Q: The target is an acyl-CoA thioesterase from the Bacteroidota/Chlorobiota group: MSKQLIDRKEITIRFSEVDSMAIVWHGNYVKYLEEGRESFGNRFGISYLDIYANKMMAPVVNMDISFKRQVKYGETIIVETKYIDQKAAKLVFNYRIYRKENNELVATATTTQVFIDLNYEMLLYPPEFALEWKRKMGLLEA

The starting minibinder is: DPFYKIRINFLLRKMSPEIYYIIQSLKRFLKGGMSTEKIKFLLKDVFNLTDEEAEEMIKELQKN

Backbone model:
Amino acid sequence: MSKQLIDRKEITIRFSEVDSMAIVWHGNYVKYLEEGRESFGNRFGISYLDIYANKMMAPVVNMDISFKRQVKYGETIIVETKYIDQKAAKLVFNYRIYRKENNELVATATTTQVFIDLNYEMLLYPPEFALEWKRKMGLLEA
Amino acid sequence: DPFYKIRINFLLRKMSPEIYYIIQSLKRFLKGGMSTEKIKFLLKDVFNLTDEEAEEMIKELQKN
């Protein structure tokens, strides 16, 4: 049975994140996705710190972002971060970003991370801690 | 409304020290006997490269 792991993080847009028209510059969405992943990780026990405590790092290697609506200074967005389960040695997240005021979808995204160990070697197979995490979350048979 | 897309592939852009080590790992896999077919699958499945991008990356990985 596939279990859905979803986190929602509110972010209020800061002045430093907008252009002269008070519109969020698209580059700042990279940071919003990162905030979503950190919130997700803290909630479900797979944060960057959890990964590092297990002697791994999980850098982002790919990011796709589709922008649907502009967002302005002072608005609040909701970053909905969903884990997409994979058998390969990677972490995939899908994001839906909503304007809090009216629940309008403003962007979608996907990120992919791989695992490297503290000797900087890329893993071809899921590390044991990731398999254990999946078991704890109900994504694998015990 | 038409939507606008961006795609950022960190492997192609060589954006960080971690990406450097990932590239070195891929070079070692090739030198150690992993087939270019398997490397291409990895580049497409894990790193989300297009077919053309994966072929170009393999050529880069095979250089000194």

A: Every structure and binding outcome here is a computed prediction, not a measurement.

Q: The first step is p.Pro2Phe, at a binder loop proline with no steady target contact. What is the verdict?

A: Neutral, as predicted, so Pro2 stays. The new ring lies against the target's Ser66 and Lys68, apparently to little effect.

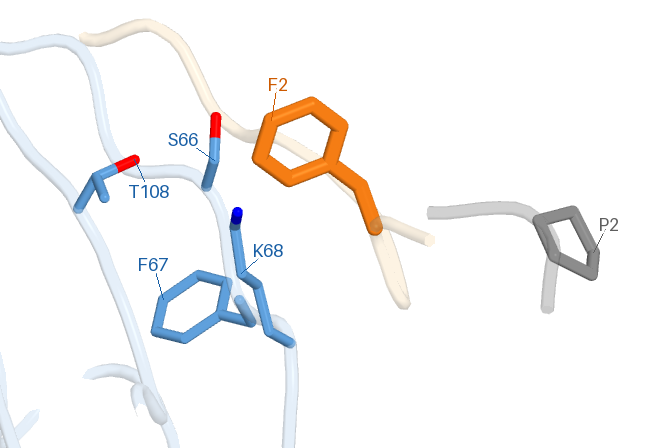
The p.Pro2Phe site near target Ser66, Phe67 and Lys68, with the old binder overlaid on the new pose (old side chain gray, new orange, target blue). Dashes in these pictures mark polar contacts in a single prediction; the description keeps to bonds found in a majority of the models.

Q: Val46, in the binder's second helix, rests against target Lys90. If the binder carried p.Val46Ser, would binding get stronger?

A: Yes, predicted binding strengthens, making this the best design so far. Ser46 only grazes target Val61, Lys90, Thr112 and Val114. Elsewhere, binder Arg7 gains a hydrogen bond to target Asn62, and binder Ile22 loses touch with target Val114. These contacts do not clearly explain the gain.

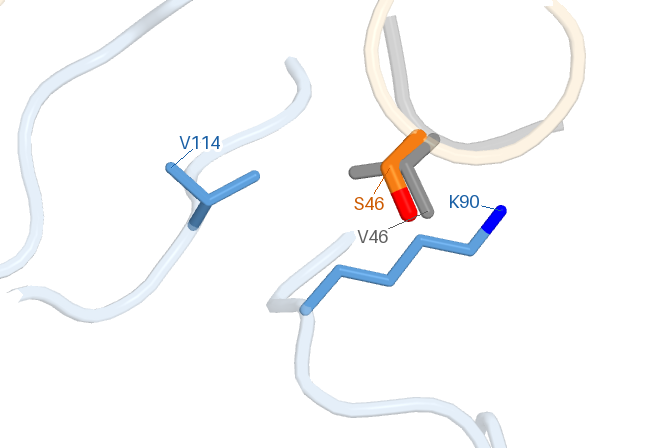
The p.Val46Ser site with target Lys90 and Val114.

Q: Phe3, on the binder's strand, touches target Lys68. Should I expect p.Phe3Tyr to leave binding intact, or change it?

A: Expect a change for the better, and the mutation is carried forward. Tyr3 hydrogen-bonds to target His26, pairs backbones with target Phe67, and lies against both, along with Lys68, Arg69 and Gln70. The added hydroxyl probably anchors the ring there. Meanwhile, binder Arg7 loses its new hydrogen bond, and binder Ile6 stops packing against target Ile65.

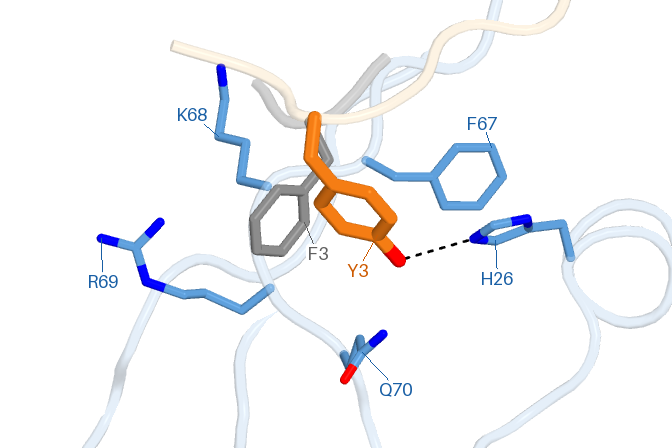
The p.Phe3Tyr site with target His26 and Phe67 through Gln70.

Q: Further along the strand, binder Ile8 meets target Met63 through packing and a backbone hydrogen bond. Give me a call on p.Ile8Arg: keep, cut, or indifferent?

A: Cut; predicted binding worsens. Arg8 retains the backbone bond but not the packing, although binder Ile6 now touches target His26. A long, charged side chain may suit the nonpolar methionine less well than a compact hydrophobic one.

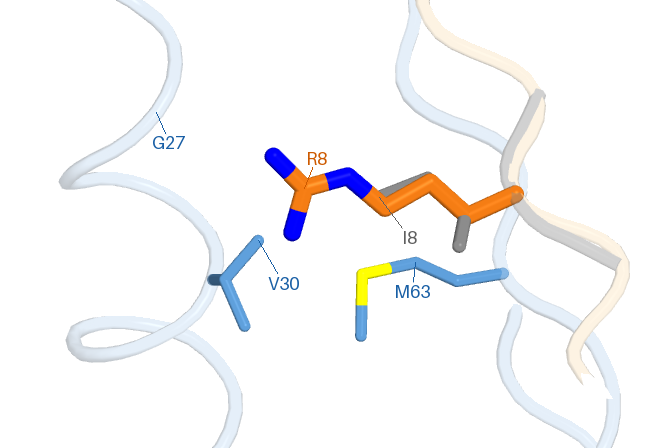
The p.Ile8Arg site with target Gly27, Val30 and Met63.

Q: The binder's strand residue Tyr4 lies against target His26 and Phe67, pairing backbones with the latter. Its loop residue Asn48 touches target Asn62 and hydrogen-bonds to Thr112. Classify binding after p.Tyr4Ile with p.Asn48Gln as increased, decreased, or unchanged.

A: Greatly decreased in the prediction, so both are dropped. Ile4 has no steady target contact, and Gln48 still touches Asn62 but loses the Thr112 bond. Binder Leu42 gains contact with target Leu124. Losing the aromatic ring and its strand pairing is a plausible cause, but the two mutations are not separated.

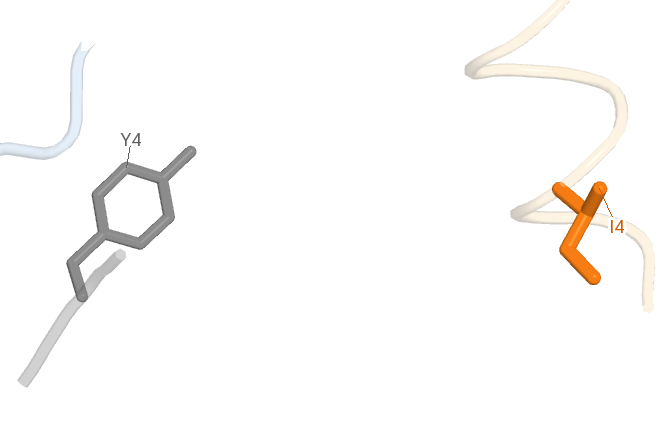
The p.Tyr4Ile site, with the old binder overlaid on the new pose and no target residue close enough to draw.

Q: In the binder's strand, Ile6 pairs backbones with target Ile65 and touches Phe67, while Arg7 only brushes target Asn62, Met63 and Asp64. Verdict on p.Ile6Met with p.Arg7Glu?

A: Strongly detrimental, by prediction, and neither is kept. The variant cannot be placed reliably, so its contacts are unknown. Glutamate might be repelled by target Asp64, and methionine might support the strand less well than branched isoleucine; either or both could matter.

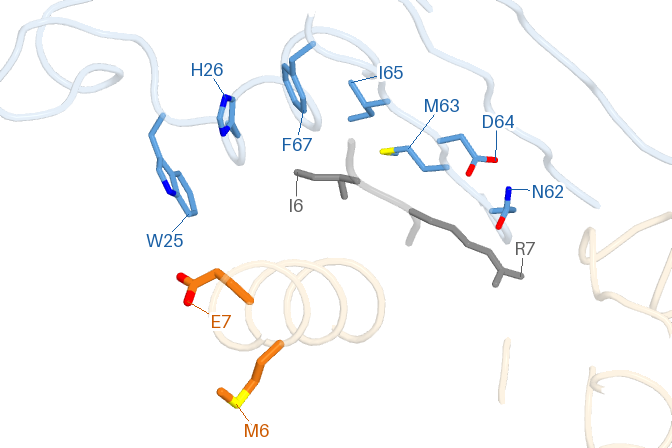
The p.Ile6Met and p.Arg7Glu variant laid onto the earlier pose, near target His26, Asn62 through Ile65, and Phe67.

Q: Ser25, in the binder's first helix, sits against target Met122 and hydrogen-bonds to its backbone. Would p.Ser25Phe make binding stronger?

A: No, it is predicted to weaken sharply, so Ser25 stays. No trustworthy bound arrangement emerges. Phenylalanine has no hydroxyl to offer the target backbone, and is probably too bulky for so close an approach.

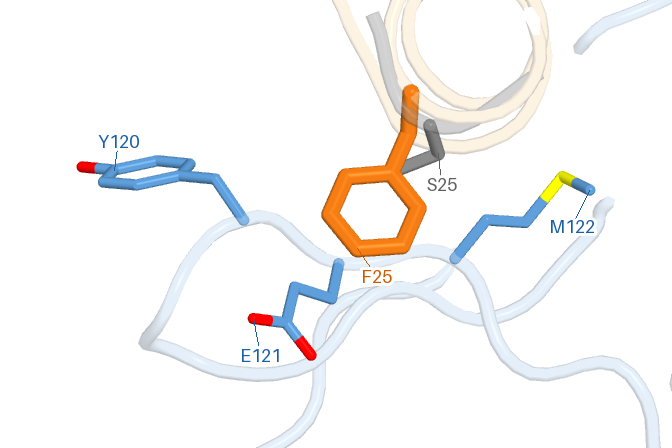
The p.Ser25Phe variant laid onto the earlier pose, near target Tyr120, Glu121 and Met122.

Q: Asp45, in the binder's second helix, holds target Lys90 by a salt bridge and a backbone hydrogen bond. Should I expect p.Asp45His to leave binding intact, or change it?

A: Expect a change for the worse, so Asp45 remains. His45 preserves the backbone bond but loses the salt bridge, which suggests that a negative charge matters opposite this lysine.

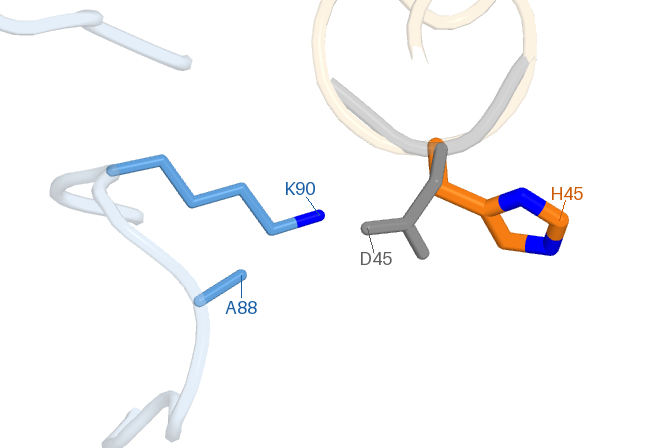
The p.Asp45His site with target Ala88 and Lys90.

Q: Back at binder Ser25, with its packing and hydrogen bond to target Met122, what is your call on p.Ser25His: keep, cut, or indifferent?

A: Cut; modelled binding is far worse, with no dependable pose. Histidine can form hydrogen bonds yet fares like phenylalanine, so size is the likelier problem for both.

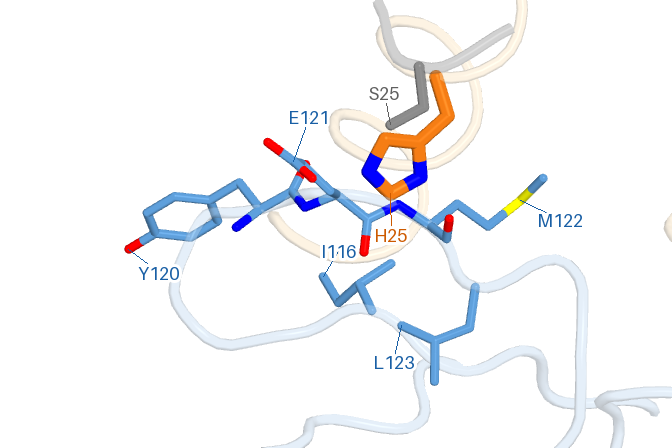
The p.Ser25His variant laid onto the earlier pose, near target Ile116 and Tyr120 through Leu123.

Q: The binder's loop residue Phe10 covers target Val60 and Val61, pairing backbones with Val61. Its first-helix Tyr21 leans on target Tyr120. How would you classify binding after p.Phe10Trp with p.Tyr21Leu?

A: Essentially unchanged in the prediction, so the best design so far stands. Trp10 keeps the old contacts and reaches target Asn62 and Met63, while Leu21 still meets Tyr120. Binder Arg28 adds packing against target Glu121 and a hydrogen bond to the Tyr120 backbone. Both sites may be tolerant, or the effects may cancel.

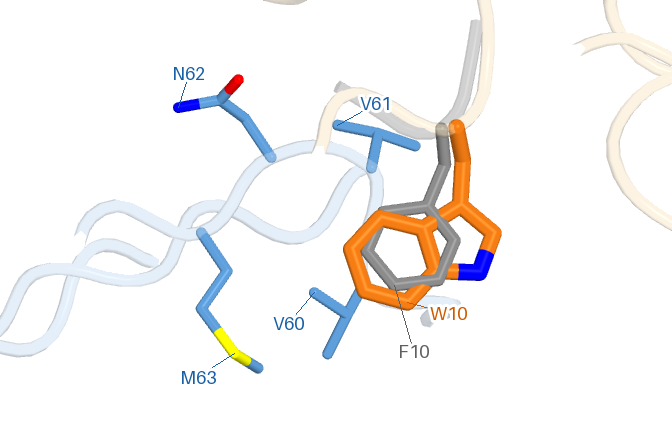
The p.Phe10Trp site with target Val60 through Met63.

Q: Binder Phe10 therefore still sits on target Val60 and Val61, and binder Asn48 still touches target Asn62 and bonds to Thr112. Verdict on p.Phe10Tyr with p.Asn48Val?

A: Beneficial, as computed, and both join the best design so far. Tyr10 makes the same contacts as phenylalanine. Val48 nestles against Asn62 and Thr112, trading the hydrogen bond for packing. A small branched side chain may fit better there, though neither mutation can take the credit alone.

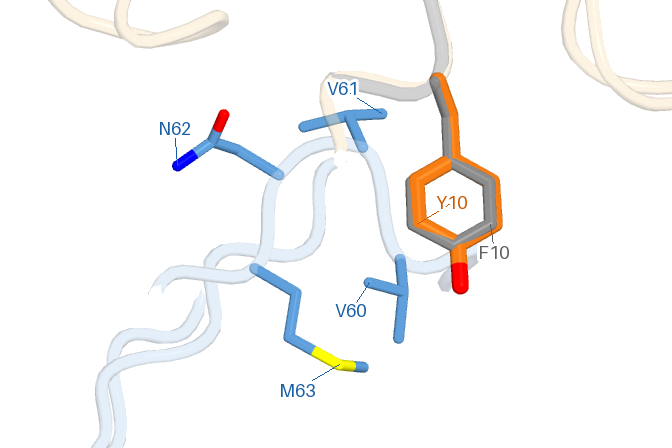
The p.Phe10Tyr site with target Val60 through Met63.

Q: Phe29, in the binder's first helix, rests on target Met122 and Leu124. If the binder carried p.Phe29Lys, would binding get stronger?

A: No, predicted binding stays about the same, and Phe29 is retained. Lys29 touches both residues, adding a salt bridge to target Glu121 and a hydrogen bond to the Met122 backbone. Binder Ser25 and Leu42 gain packing against target Glu121 and Leu124 respectively, while binder Glu18 loses target Ile116. The polar gains may only offset losing the ring and drawing a charge out of water.

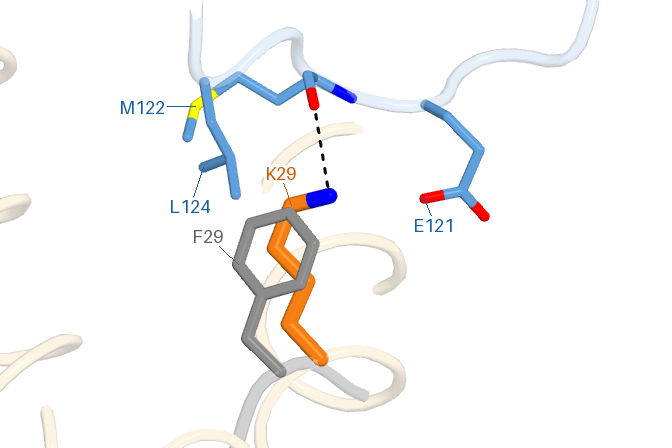
The p.Phe29Lys site with target Glu121, Met122 and Leu124.

Q: Binder Pro2 now touches target Ser66, and Leu42, in the binder's second helix, touches target Met122. Should I expect p.Pro2Phe with p.Leu42Ile to change binding?

A: Expect it to stay intact; neither is adopted. Phe2 spreads over target Ser66, Phe67, Lys68 and Thr108, while Ile42 only skims target Met122 and Leu124. A gain could be masking a loss, though p.Pro2Phe alone is also neutral in the first step.

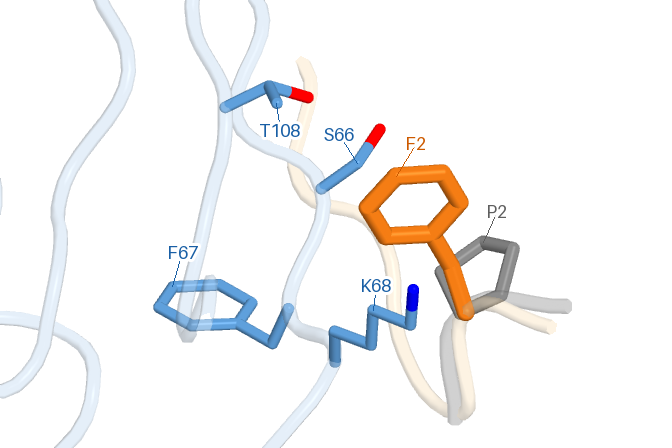
The p.Pro2Phe site with target Ser66, Phe67, Lys68 and Thr108.

Q: Binder Asp45 still has its salt bridge and backbone bond to target Lys90. Keep, cut, or indifferent on p.Asp45Trp?

A: Cut; predicted binding falls steeply, and the binder's placement becomes uncertain. Like histidine, tryptophan removes the negative charge, and its greater bulk may explain the larger loss.

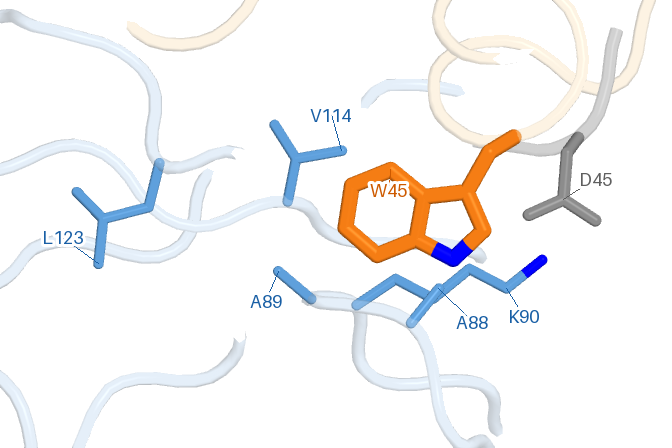
The p.Asp45Trp variant laid onto the earlier pose, near target Ala88, Ala89, Lys90, Val114 and Leu123.

Q: Binder Tyr3 hydrogen-bonds to target His26 and lies along Phe67 through Gln70. Phe47, in the binder's second helix, contacts target Val61, Val114 and Met122. Is binding increased, decreased, or unchanged by p.Tyr3Phe with p.Phe47Gln?

A: Greatly decreased, by prediction, so both are discarded. There is no reliable pose to read contacts from. Polar glutamine probably suits that hydrophobic patch poorly, but the missing tyrosine hydroxyl may contribute too.

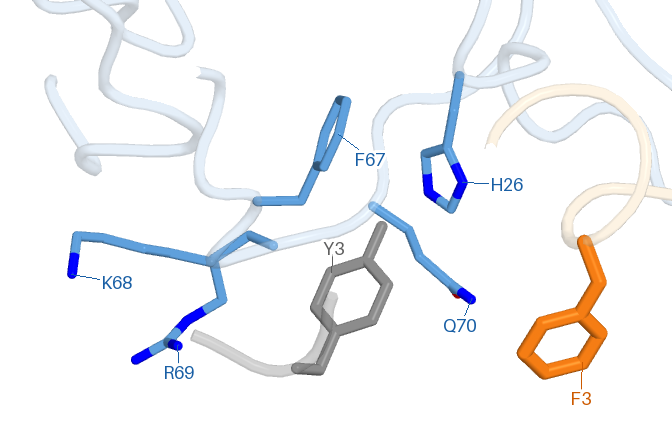
The p.Tyr3Phe site, with the variant laid onto the earlier pose near target His26 and Phe67 through Gln70.

Q: Binder Ile8 pairs backbones with target Met63, and binder Tyr10 does so with target Val61 while covering it and Val60. Verdict on p.Ile8Phe with p.Tyr10Thr?

A: Detrimental in the prediction, so neither is kept. Both backbone pairings survive, and Phe8 reaches target Val30 and Met63. Thr10 touches Val61 and adds a hydrogen bond to its backbone, but loses Val60. The cost could come from removing the ring at position 10 or adding bulk at position 8.

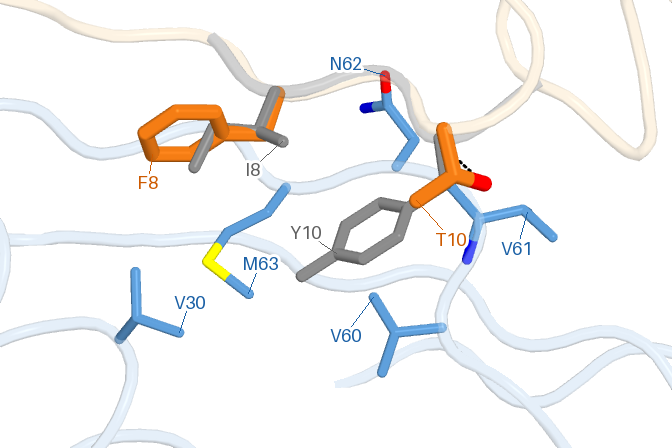
The p.Ile8Phe and p.Tyr10Thr sites with target Val30 and Val60 through Met63.

Q: Binder Tyr3 still bonds to target His26 and the Phe67 backbone, with packing that extends to Gln70. Would p.Tyr3Phe alone make binding stronger?

A: No, it is predicted to weaken, so Tyr3 stays. Phe3 touches only target Lys68, supporting the idea that the hydroxyl holds the ring in place. The loss is smaller than when p.Phe47Gln accompanies it, which suggests that binder Phe47 matters too.

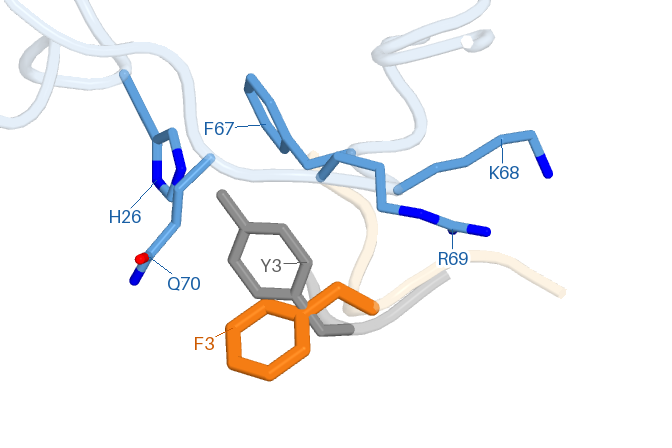
The p.Tyr3Phe site with target His26 and Phe67 through Gln70.

Q: Which design is best overall?

A: The one carrying p.Phe3Tyr, p.Phe10Tyr, p.Val46Ser and p.Asn48Val. It has a confidently modelled interface and is predicted to bind far better than the start: DPYYKIRINYLLRKMSPEIYYIIQSLKRFLKGGMSTEKIKFLLKDSFVLTDEEAEEMIKELQKN

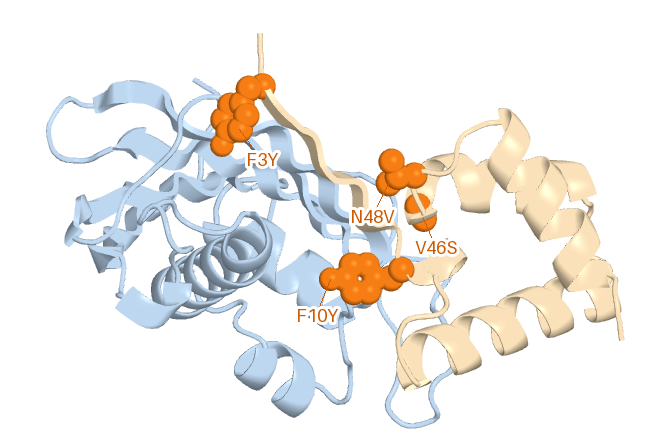
The whole final complex, with the target pale blue, the binder pale orange and the side chains that differ from the start as orange spheres.

Q: What does this target want from a binder?

A: The predictions favor a binder strand whose backbone pairs with target Val61, Met63, Ile65 and Phe67. The clearest side-chain preference is tyrosine at binder position 3, reaching target His26. They also favor isoleucine over arginine at position 8 and, on the weaker evidence of paired mutations, retaining Tyr4, Ile6, Arg7 and an aromatic ring at position 10.

Elsewhere on the binder, they favor a small Ser25 against the target's Met122 backbone, an acidic Asp45 opposite target Lys90, and a hydrophobic Phe47 on target Val61, Val114 and Met122. Serine is preferred to valine at binder position 46, and Val48 does well together with Tyr10.

Extra contacts at binder positions 2 and 29 bring no predicted gain. The changes to avoid are bulky rings at position 25, loss of the charge at 45, arginine at 8, removal of the hydroxyl at 3 and, probably, a polar residue at 47.